Antibody mutations against a Desulfobacteraceae response regulator

The target is a response regulator from Desulfobacteraceae with CheY-like receiver, AAA-type ATPase and DNA-binding domains, of which this sequence may be one domain: MEQIKKSILIVDDEIYIRQSFIDYFEDRDWLVFDAESCEAALEMLKTQVCSAAIVDIRMTGMNGETFIKNASKTYPDMVFIICTGSPEYEKSEDMIQLSNVADQVFGKPMICIDKLEETILCMFAGKNS

The starting antibody Fv, numbered sequentially along each chain, is: VH: EVQLVESGGGLIQPGGSLRLSCVVSGFDVSFKQMSWIRQAPGKGLEWVSVINRLGNINYADSVKGRFTISRDSSQNTLYLQMNSLRAEDTAVYYCARGSPLSEAWGQGTLVTVSS VL: DIQMTQSPSPLSASVGDRVTITCQASQDIEIFLNWYQQKPGKAPKLLIHDASNLQAGVPSRFSGSGSGTDFTFTISSLQPEDIATYYCQQFDKYPLTFGGGTKVEIK

Folding the sequences together gives this model.
């Protein structure tokens, strides 16, 4: 019988940002995957099940909201956290209505990764964020 | 090996109540989205209800207020409590697991509602 | 509610024929559509998810295509074991809805 995995997918086009998340979550015994684009992330999810994703909204190609909308419907057991460097960003109505997307949007540069992890773990426990 | 086994079906009069169970093995019922789907004899499939990993629930309009989906991870079991049953609720009831949606199904349990 | 209309229903074909089933949604559902096979007396089985993605272990003669409102399911060469009823289902919005089904028979 397979145990619950703490597994996380980091979707961000900046390698420095991805490496910061990789370092944090690996140190906390998560299985960590990363993707440089939303398209790469969708392809990876076809063969690798993840429990959570941290998604940058502004990327070239498919934007992060489009990725989250698609992935949350296909993989309803995943939890999604939005992380953005845009201070003016507000979640669209579509994002607000998705129950597996965290209410809190996290800003870049990321100074409270521990709060982001806490949010994910609360959502795993079936609590609304 | 993933298995889903429904039980609790039977014959009941209109207005009655019945609780269906779906015992699962090969995974934890609380960590996957779980659904009930029904099929009236000789008819097509109708989605009934879903509960996702986070505990969020949706129902078909035809059963809202009468049916309640729930789960118990200690028993590894999904439930459907059916109240105020009507003749049109007569169907085989399937439980299904899924990412992607409804990727694994049980074999169903028959509920017959007649006077 | 999103209505799903399948055609044809029923369908008769010979072994080896190419079989095409269509599913039309009453509004745009992007790619959020699944195809299921149900043999008599059995539970349904997921064949294709997200319009075109073949489930592991499903024979390659099965395929799906489409987006928006118009979707197609194809069996490239009908085999005797493919006698079943086929259903589409949208999962874009609640309530989730199935098409009416297409019963495929060998003539």
């Amino acid at each position: 019988m397979e145990q619950i995995k703490k597994s996380i997918l980091i979707v961000d086009d900046e390698i420095y940002i991805r490496q910061s998340f990789i370092d944090y979550f690996e140190d906390r015994d998560w299985l960590v995957f990363d993707a440089e684009s939303c398209e790469a992330a969708l392809e990876m999810l076809k063969t690798q099940v993840c429990s959570a994703a941290i998604v940058d909204i502004r990327m070239t190609g498919m934007n992060g909201e489009t990725f989250i909308k698609n992935a949350s419907k296909t993989y309803p057991d995943m939890v999604f956290i939005i992380c953005t460097g845009s201070p003016e960003y507000e979640k669209s109505e579509d994002m607000i209505q998705l129950s597996n997307v965290a209410d809190q949007v996290f800003g870049k540069p990321m100074i409270c990764i521990d709060k982001l992890e806490e949010t994910i773990l609360c959502m795993f426990a079936g609590k609304n964020s | 090996e993933v298995q889903l086994v429904e039980s609790g079906g039977g014959l009941i009069q209109p207005g009655g109540s019945l609780r269906l169970s779906c015992v699962v093995s090969g995974f934890d019922v609380s960590f996957k989205q779980m659904s009930w789907i029904r099929q009236a004899p000789g008819k097509g499939l109708e989605w009934v209800s879903v509960i996702n990993r986070l505990g969020n629930i949706n129902y078909a309009d035809s059963v809202k207020g009468r049916f309640t989906i729930s789960r118990d991870s200690s028993q590894n079991t999904l439930y459907l409590q059916m109240n105020s049953l009507r003749a049109e609720d007569t169907a085989v009831y399937y439980c299904a697991r899924g990412s992607p949606l409804s990727e694994a199904w049980g074999q169903g349990t028959l509920v017959t509602v007649s006077s | 509610d999103i209505q799903m209309t399948q055609s044809p229903s029923p369908l008769s074909a010979s072994v080896g024929d190419r079989v095409t089933i269509t599913c039309q949604a009453s509004q745009d559902i992007e790619i959020f559509l699944n195809w299921y096979q149900q043999k008599p007396g059995k539970a349904p089985k997921l064949l294709i998810h997200d319009a075109s993605n073949l489930q592991a272990g499903v024979p390659s003669r099965f395929s799906g295509s489409g987006s928006g409102t118009d979707f197609t399911f194809t069996i490239s060469s009908l085999q005797p074991e493919d006698i079943a009823t086929y259903y589409c289902q949208q999962f874009d919005k609640y309530p989730l809805t199935f098409g009416g089904g297409t019963k495929v028979e060998i003539k």

Every structure and effect on binding described here comes from computation, not experiment.

What happens if the starting design, our first template, takes VH p.Asn52His and p.Arg53Lys? In CDR-H2, Asn52 hydrogen-bonds to target Ser99, and Arg53 lies against target Asp77 and Phe124. The mutant ranks far worse and cannot be placed reliably on the target. Histidine may be too bulky here, but either mutation could be responsible.

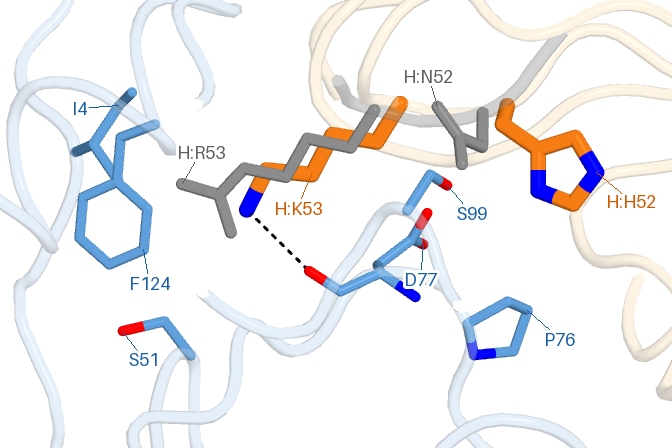
VH p.Asn52His and p.Arg53Lys near target Asp77, Ser99 and Phe124, with old side chains gray, new ones orange and target residues blue. Here and below, any dashes link polar atoms that lie close in one sampled model; the text follows the consensus of the predictions, so the two can differ.

How about VH p.Phe27Trp with VL p.Glu30Lys? Phe27 only grazes target Met1, as Glu30 does target Lys69 and Asn70. Predicted affinity is far lower, and no dependable pose emerges. The new lysine might repel target Lys69, or tryptophan might distort CDR-H1.

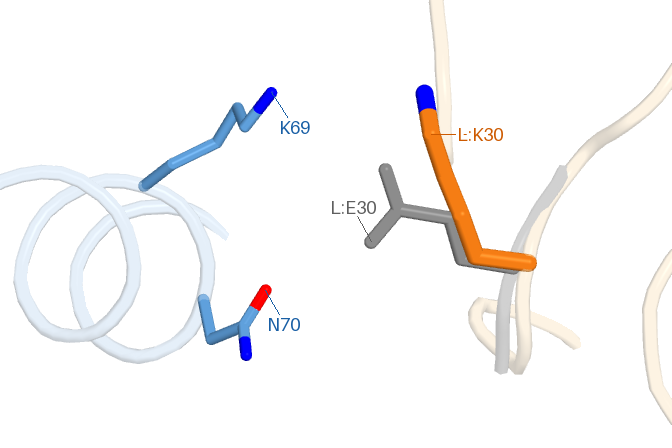
VL p.Glu30Lys, overlaid on the template's pose, near target Lys69 and Asn70.

What do VH p.Leu54Ser and VL p.Phe91Glu do together? Leu54 rests on target Asn100 and Met123, and Phe91 on target Lys73. This pair ranks far worse, with its position on the target uncertain. Both mutations remove nonpolar surface, which probably matters more than any attraction between glutamate and lysine.

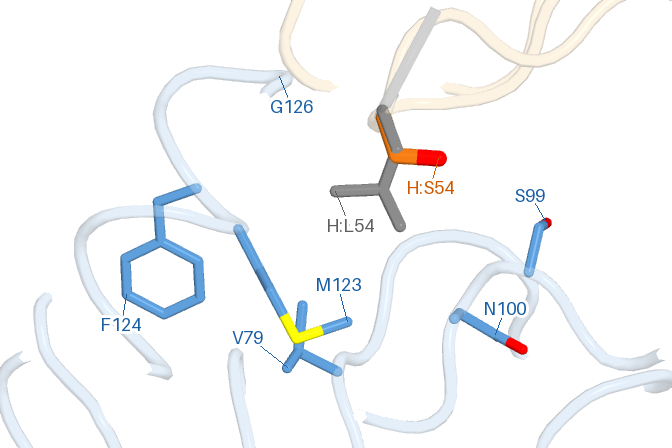
VH p.Leu54Ser, overlaid on the template's pose, near target Asn100 and Met123.

What would you expect of VH p.Gly98Tyr? This CDR-H3 glycine has only a faint contact with target Pro76. The mutant is predicted to bind far more tightly and becomes the template. Tyrosine packs against Pro76, a pairing that suits aromatic rings. VH Pro100 also gains contact with target Thr74 and Tyr75, and VH Leu101 with target Thr47, suggesting that the whole loop settles closer.

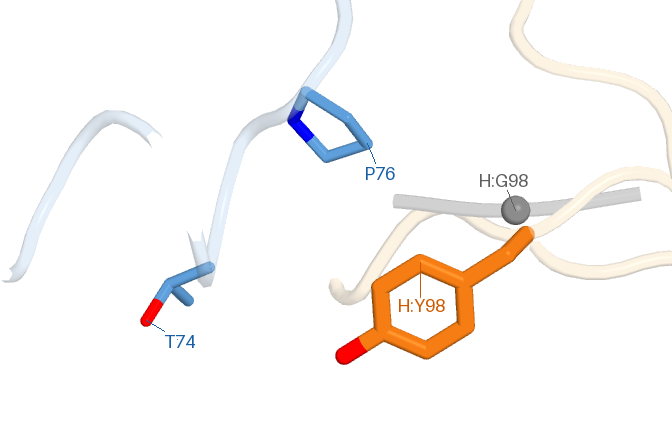
VH p.Gly98Tyr beside target Thr74 and Pro76.

How do VH p.Lys32His and p.Arg53Leu fare? Both old residues touch target Asp77, and Arg53 also hydrogen-bonds to its backbone and contacts target Phe124. The mutant ranks better, so both mutations enter the template. His32 adds a hydrogen bond to Asp77, Leu53 keeps both packing partners, and VH Phe31 gains target Gln3 and Lys127. Fit may count for more than positive charge here, though the two effects cannot be separated.

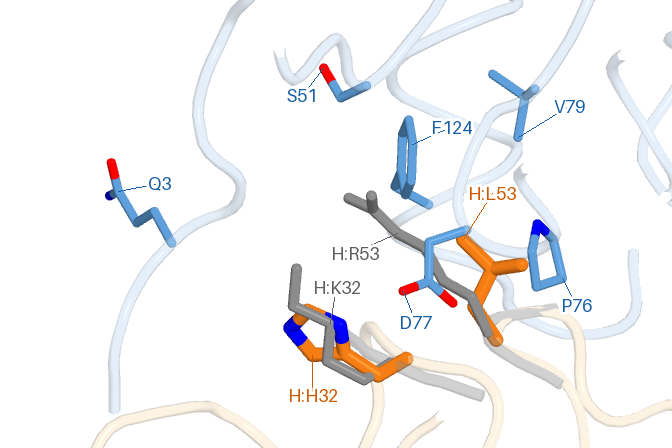
VH p.Lys32His and p.Arg53Leu around target Asp77 and Phe124.

What follows from VH p.Phe31Leu? This CDR-H1 ring sits against target Gln3, Ile4 and Lys127. Predicted affinity is essentially unchanged, and the template stays. Leucine keeps Ile4 and Lys127 and trades Gln3 for target Glu2, while VH Leu101 loses touch with target Gln48. A smaller hydrophobic group seems sufficient.

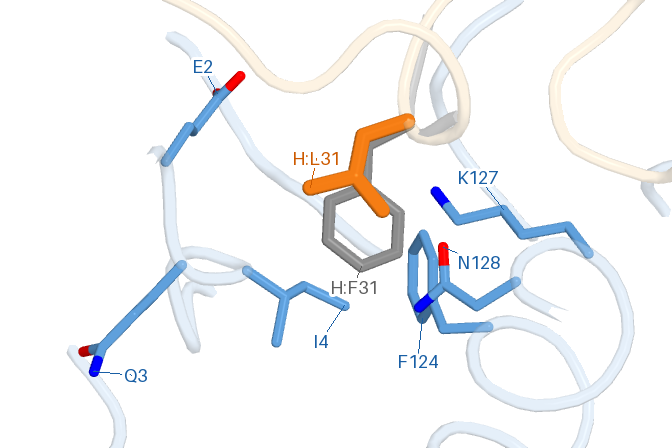
VH p.Phe31Leu among target Glu2, Gln3, Ile4 and Lys127.

What about VH p.Asp28Tyr with VL p.Phe91Asp? Asp28 just brushes target Glu2, while Phe91 lies along target Lys73. The mutant is predicted to bind far more weakly and has no trustworthy pose. As with glutamate, an acid at VL 91 accompanies a large drop. The ring may be needed against the lysine's hydrocarbon stem, but neither acid is tested alone.

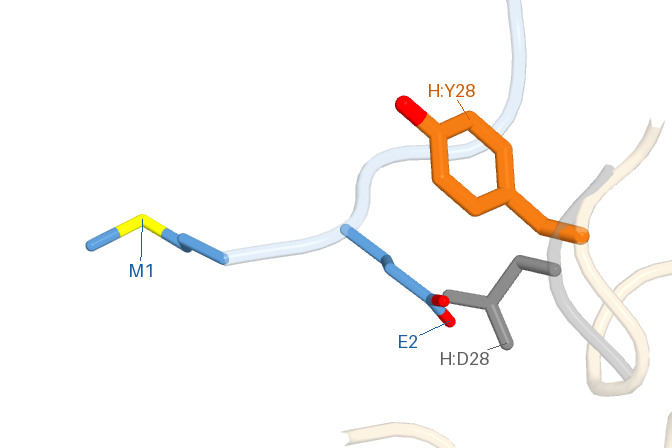
VH p.Asp28Tyr near target Met1 and Glu2.

What does VH p.Asn56Glu bring? Asn56 both touches and hydrogen-bonds to target Ser99. The mutant ranks level with the template and is set aside. Glutamate preserves the hydrogen bond, which may explain the tie, while VH Leu54 exchanges target Met123 for target Ser99.

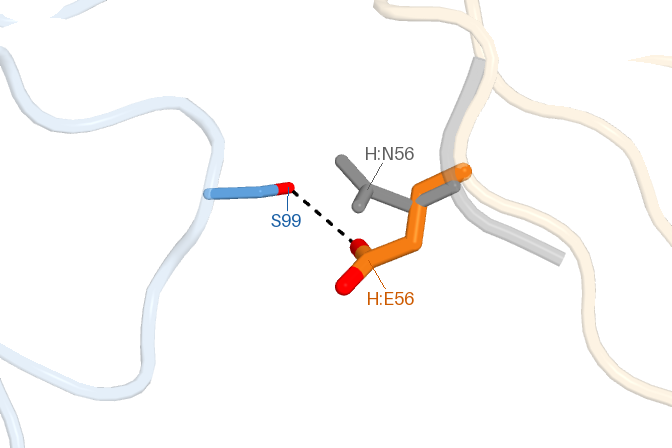
VH p.Asn56Glu beside target Ser99.

Where does VH p.Ser99Asp lead? In the template, this CDR-H3 serine scarcely meets target Asp77. Predicted affinity holds steady, so we keep serine. The new aspartate sits near Asp77, like charge against like, and VH Leu101 picks up target Lys46. Perhaps that contact offsets the repulsion, or solvent softens it.

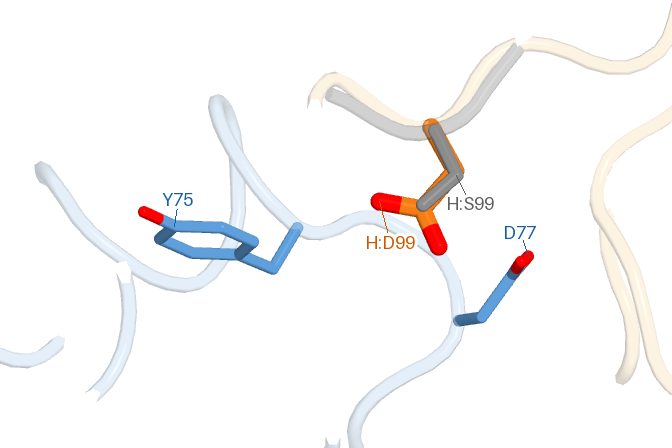
VH p.Ser99Asp near target Tyr75 and Asp77.

How would you rank VH p.Asn52Ser with p.Leu101Trp? Asn52 hydrogen-bonds to target Ser99, and Leu101 covers target Thr47, Gln48 and Val49. Predicted affinity is higher, and this mutant becomes the template. Ser52 hardly reaches its former partner. Trp101, however, hydrogen-bonds to the backbone of target Leu45 and spreads across Leu45, Gln48, Val49, Cys50, Tyr75 and Met78. Filling this largely hydrophobic patch probably drives the gain, although the tryptophan mutation is not tested alone.

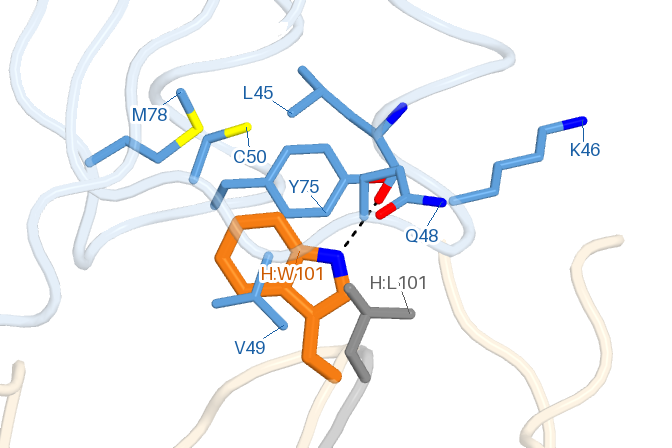
VH p.Leu101Trp among target Leu45, Gln48, Val49, Cys50, Tyr75 and Met78.

What happens with VH p.His32Arg and p.Trp101Pro? His32 hydrogen-bonds to target Asp77, and Trp101 fills the patch just described. The mutant ranks far worse. Arg32 forms a salt bridge with Asp77, VH Ser99 hydrogen-bonds to the same residue, and VL Asn53 reaches target Lys46. But Pro101 merely skims target Leu45 and Lys46, and VH Pro100 loses target Tyr75. The new contacts apparently cannot make up for the emptied patch.

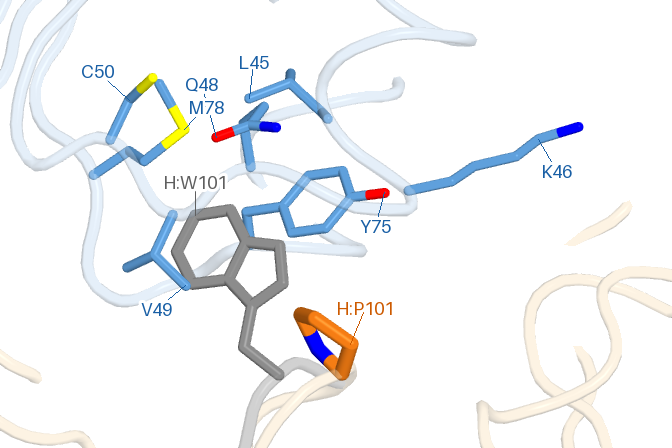
VH p.Trp101Pro near target Leu45, Lys46, Val49 and Tyr75.

How does VH p.Phe31Leu behave in the current template? Phe31 now contacts target Glu2, Gln3, Ile4 and Lys127. Again the ranking hardly moves, and phenylalanine stays. Leucine retains only Ile4, so the other contacts seem to contribute little.

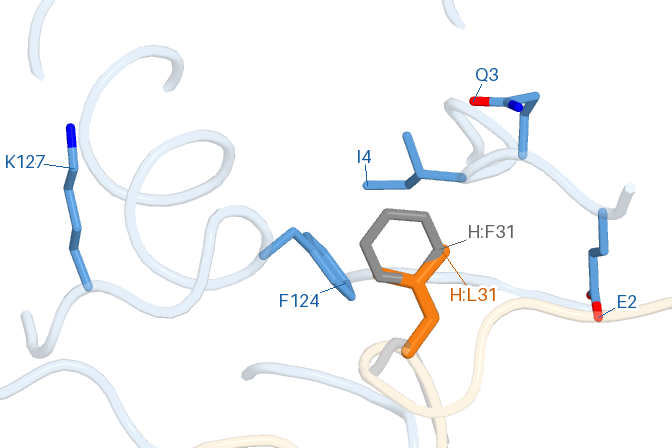
VH p.Phe31Leu near target Glu2, Gln3, Ile4 and Lys127.

And VH p.Gly26Ser with p.Phe31Ile? Gly26 has no lasting target contact, while Phe31 has the partners just named. The mutant is predicted to bind about as tightly as the template, which we retain. Ser26 also stays clear of the target, Ile31 nestles against target Ile4 and Phe124, and VH Leu54 loses target Lys127. Hydrophobic contact with Ile4 again appears enough.

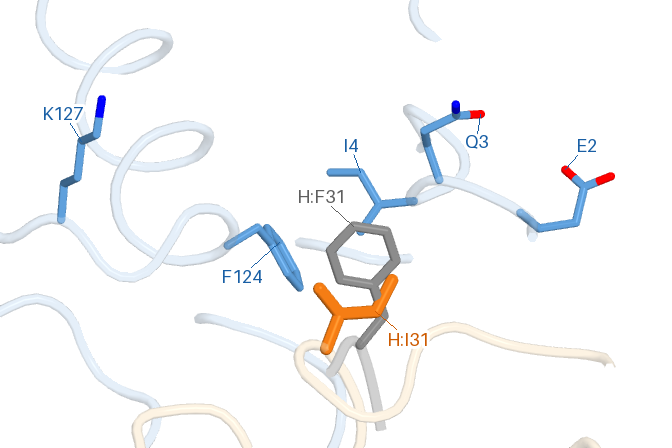
VH p.Phe31Ile beside target Ile4 and Phe124.

What do you make of VH p.Ser30Trp with p.Phe31Tyr? Ser30 lightly touches target Lys127, and Phe31 lies against that lysine and target Glu2 through Ile4. Predicted affinity is about the same, so neither mutation is kept. Trp30 contacts target Lys127 and Asn128, with hydrogen bonds to Lys127 and the target Phe124 backbone. Tyr31 bonds to the target Glu2 backbone and packs against Glu2 through Ile4 and Phe124. The added contacts do not explain the tie, though the target's chain ends may be too mobile to reward them.

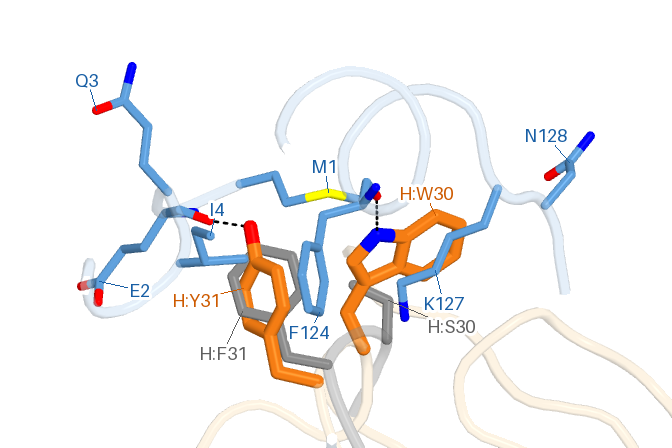
VH p.Ser30Trp and p.Phe31Tyr among target Glu2, Ile4, Phe124, Lys127 and Asn128.

What comes of VH p.Asp28Glu with p.Pro100Ser? Asp28 touches target Glu2 and bonds to it through its own backbone, while Pro100 rests on target Thr74 and Tyr75. The mutant ranks worse and is dropped. Glu28 brings its charge close to Glu2. Ser100 keeps Tyr75 and hydrogen-bonds to the Thr74 backbone, and VH Ser52 bonds to target Ser99, but VH Trp101 loses its packing against target Leu45. Charge repulsion, a looser CDR-H3, or both could be responsible.

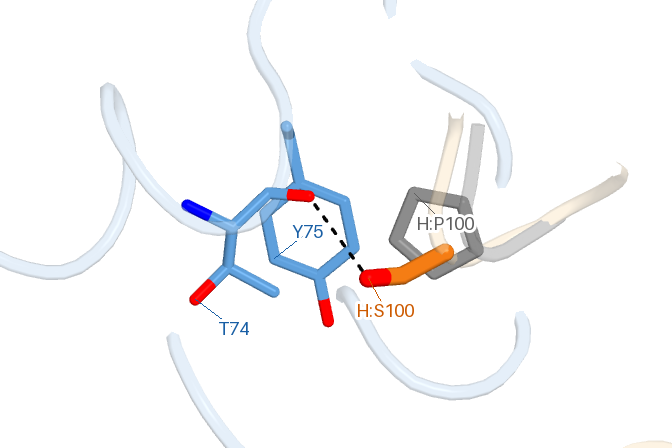
VH p.Pro100Ser beside target Thr74 and Tyr75.

The best design overall carries VH p.Lys32His, p.Asn52Ser, p.Arg53Leu, p.Gly98Tyr and p.Leu101Trp, with VL unchanged. It ranks far better than the start, and its interface is modelled with confidence: VH: EVQLVESGGGLIQPGGSLRLSCVVSGFDVSFHQMSWIRQAPGKGLEWVSVISLLGNINYADSVKGRFTISRDSSQNTLYLQMNSLRAEDTAVYYCARYSPWSEAWGQGTLVTVSS VL: DIQMTQSPSPLSASVGDRVTITCQASQDIEIFLNWYQQKPGKAPKLLIHDASNLQAGVPSRFSGSGSGTDFTFTISSLQPEDIATYYCQQFDKYPLTFGGGTKVEIK

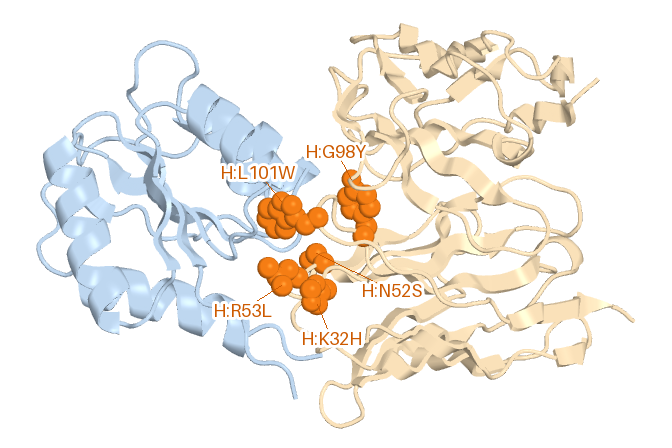
The final complex, with the target pale blue, the binder pale orange and side chains that differ from the start as orange spheres.

So what does this target want? Above all, the predictions favor aromatic side chains in CDR-H3. Tyrosine at VH 98, against target Pro76, is the one gain traced to a single mutation. They also favor tryptophan at VH 101, in the patch around target Leu45, Val49, Tyr75 and Met78, with VH Pro100 alongside. Around target Asp77 and Phe124, the preferred pair is VH His32 and Leu53, with VH Leu54 on target Met123.

The best model also keeps VL Phe32, Phe91 and Asp92 around target Lys73, VL Glu30 paired with target Lys69, and VL Asp50 bonded to target Thr74. VH 31 accepts several hydrophobic or aromatic residues that reach target Ile4, and VH 56 and 99 tolerate an acid without predicted gain.

The predictions argue against acids at VL 91, lysine at VL 30, serine at VH 54 or 100, proline at VH 101, replacing VH Asp28, and VH His52 with Lys53. Each warning comes from a double mutant, so the individual blame remains uncertain.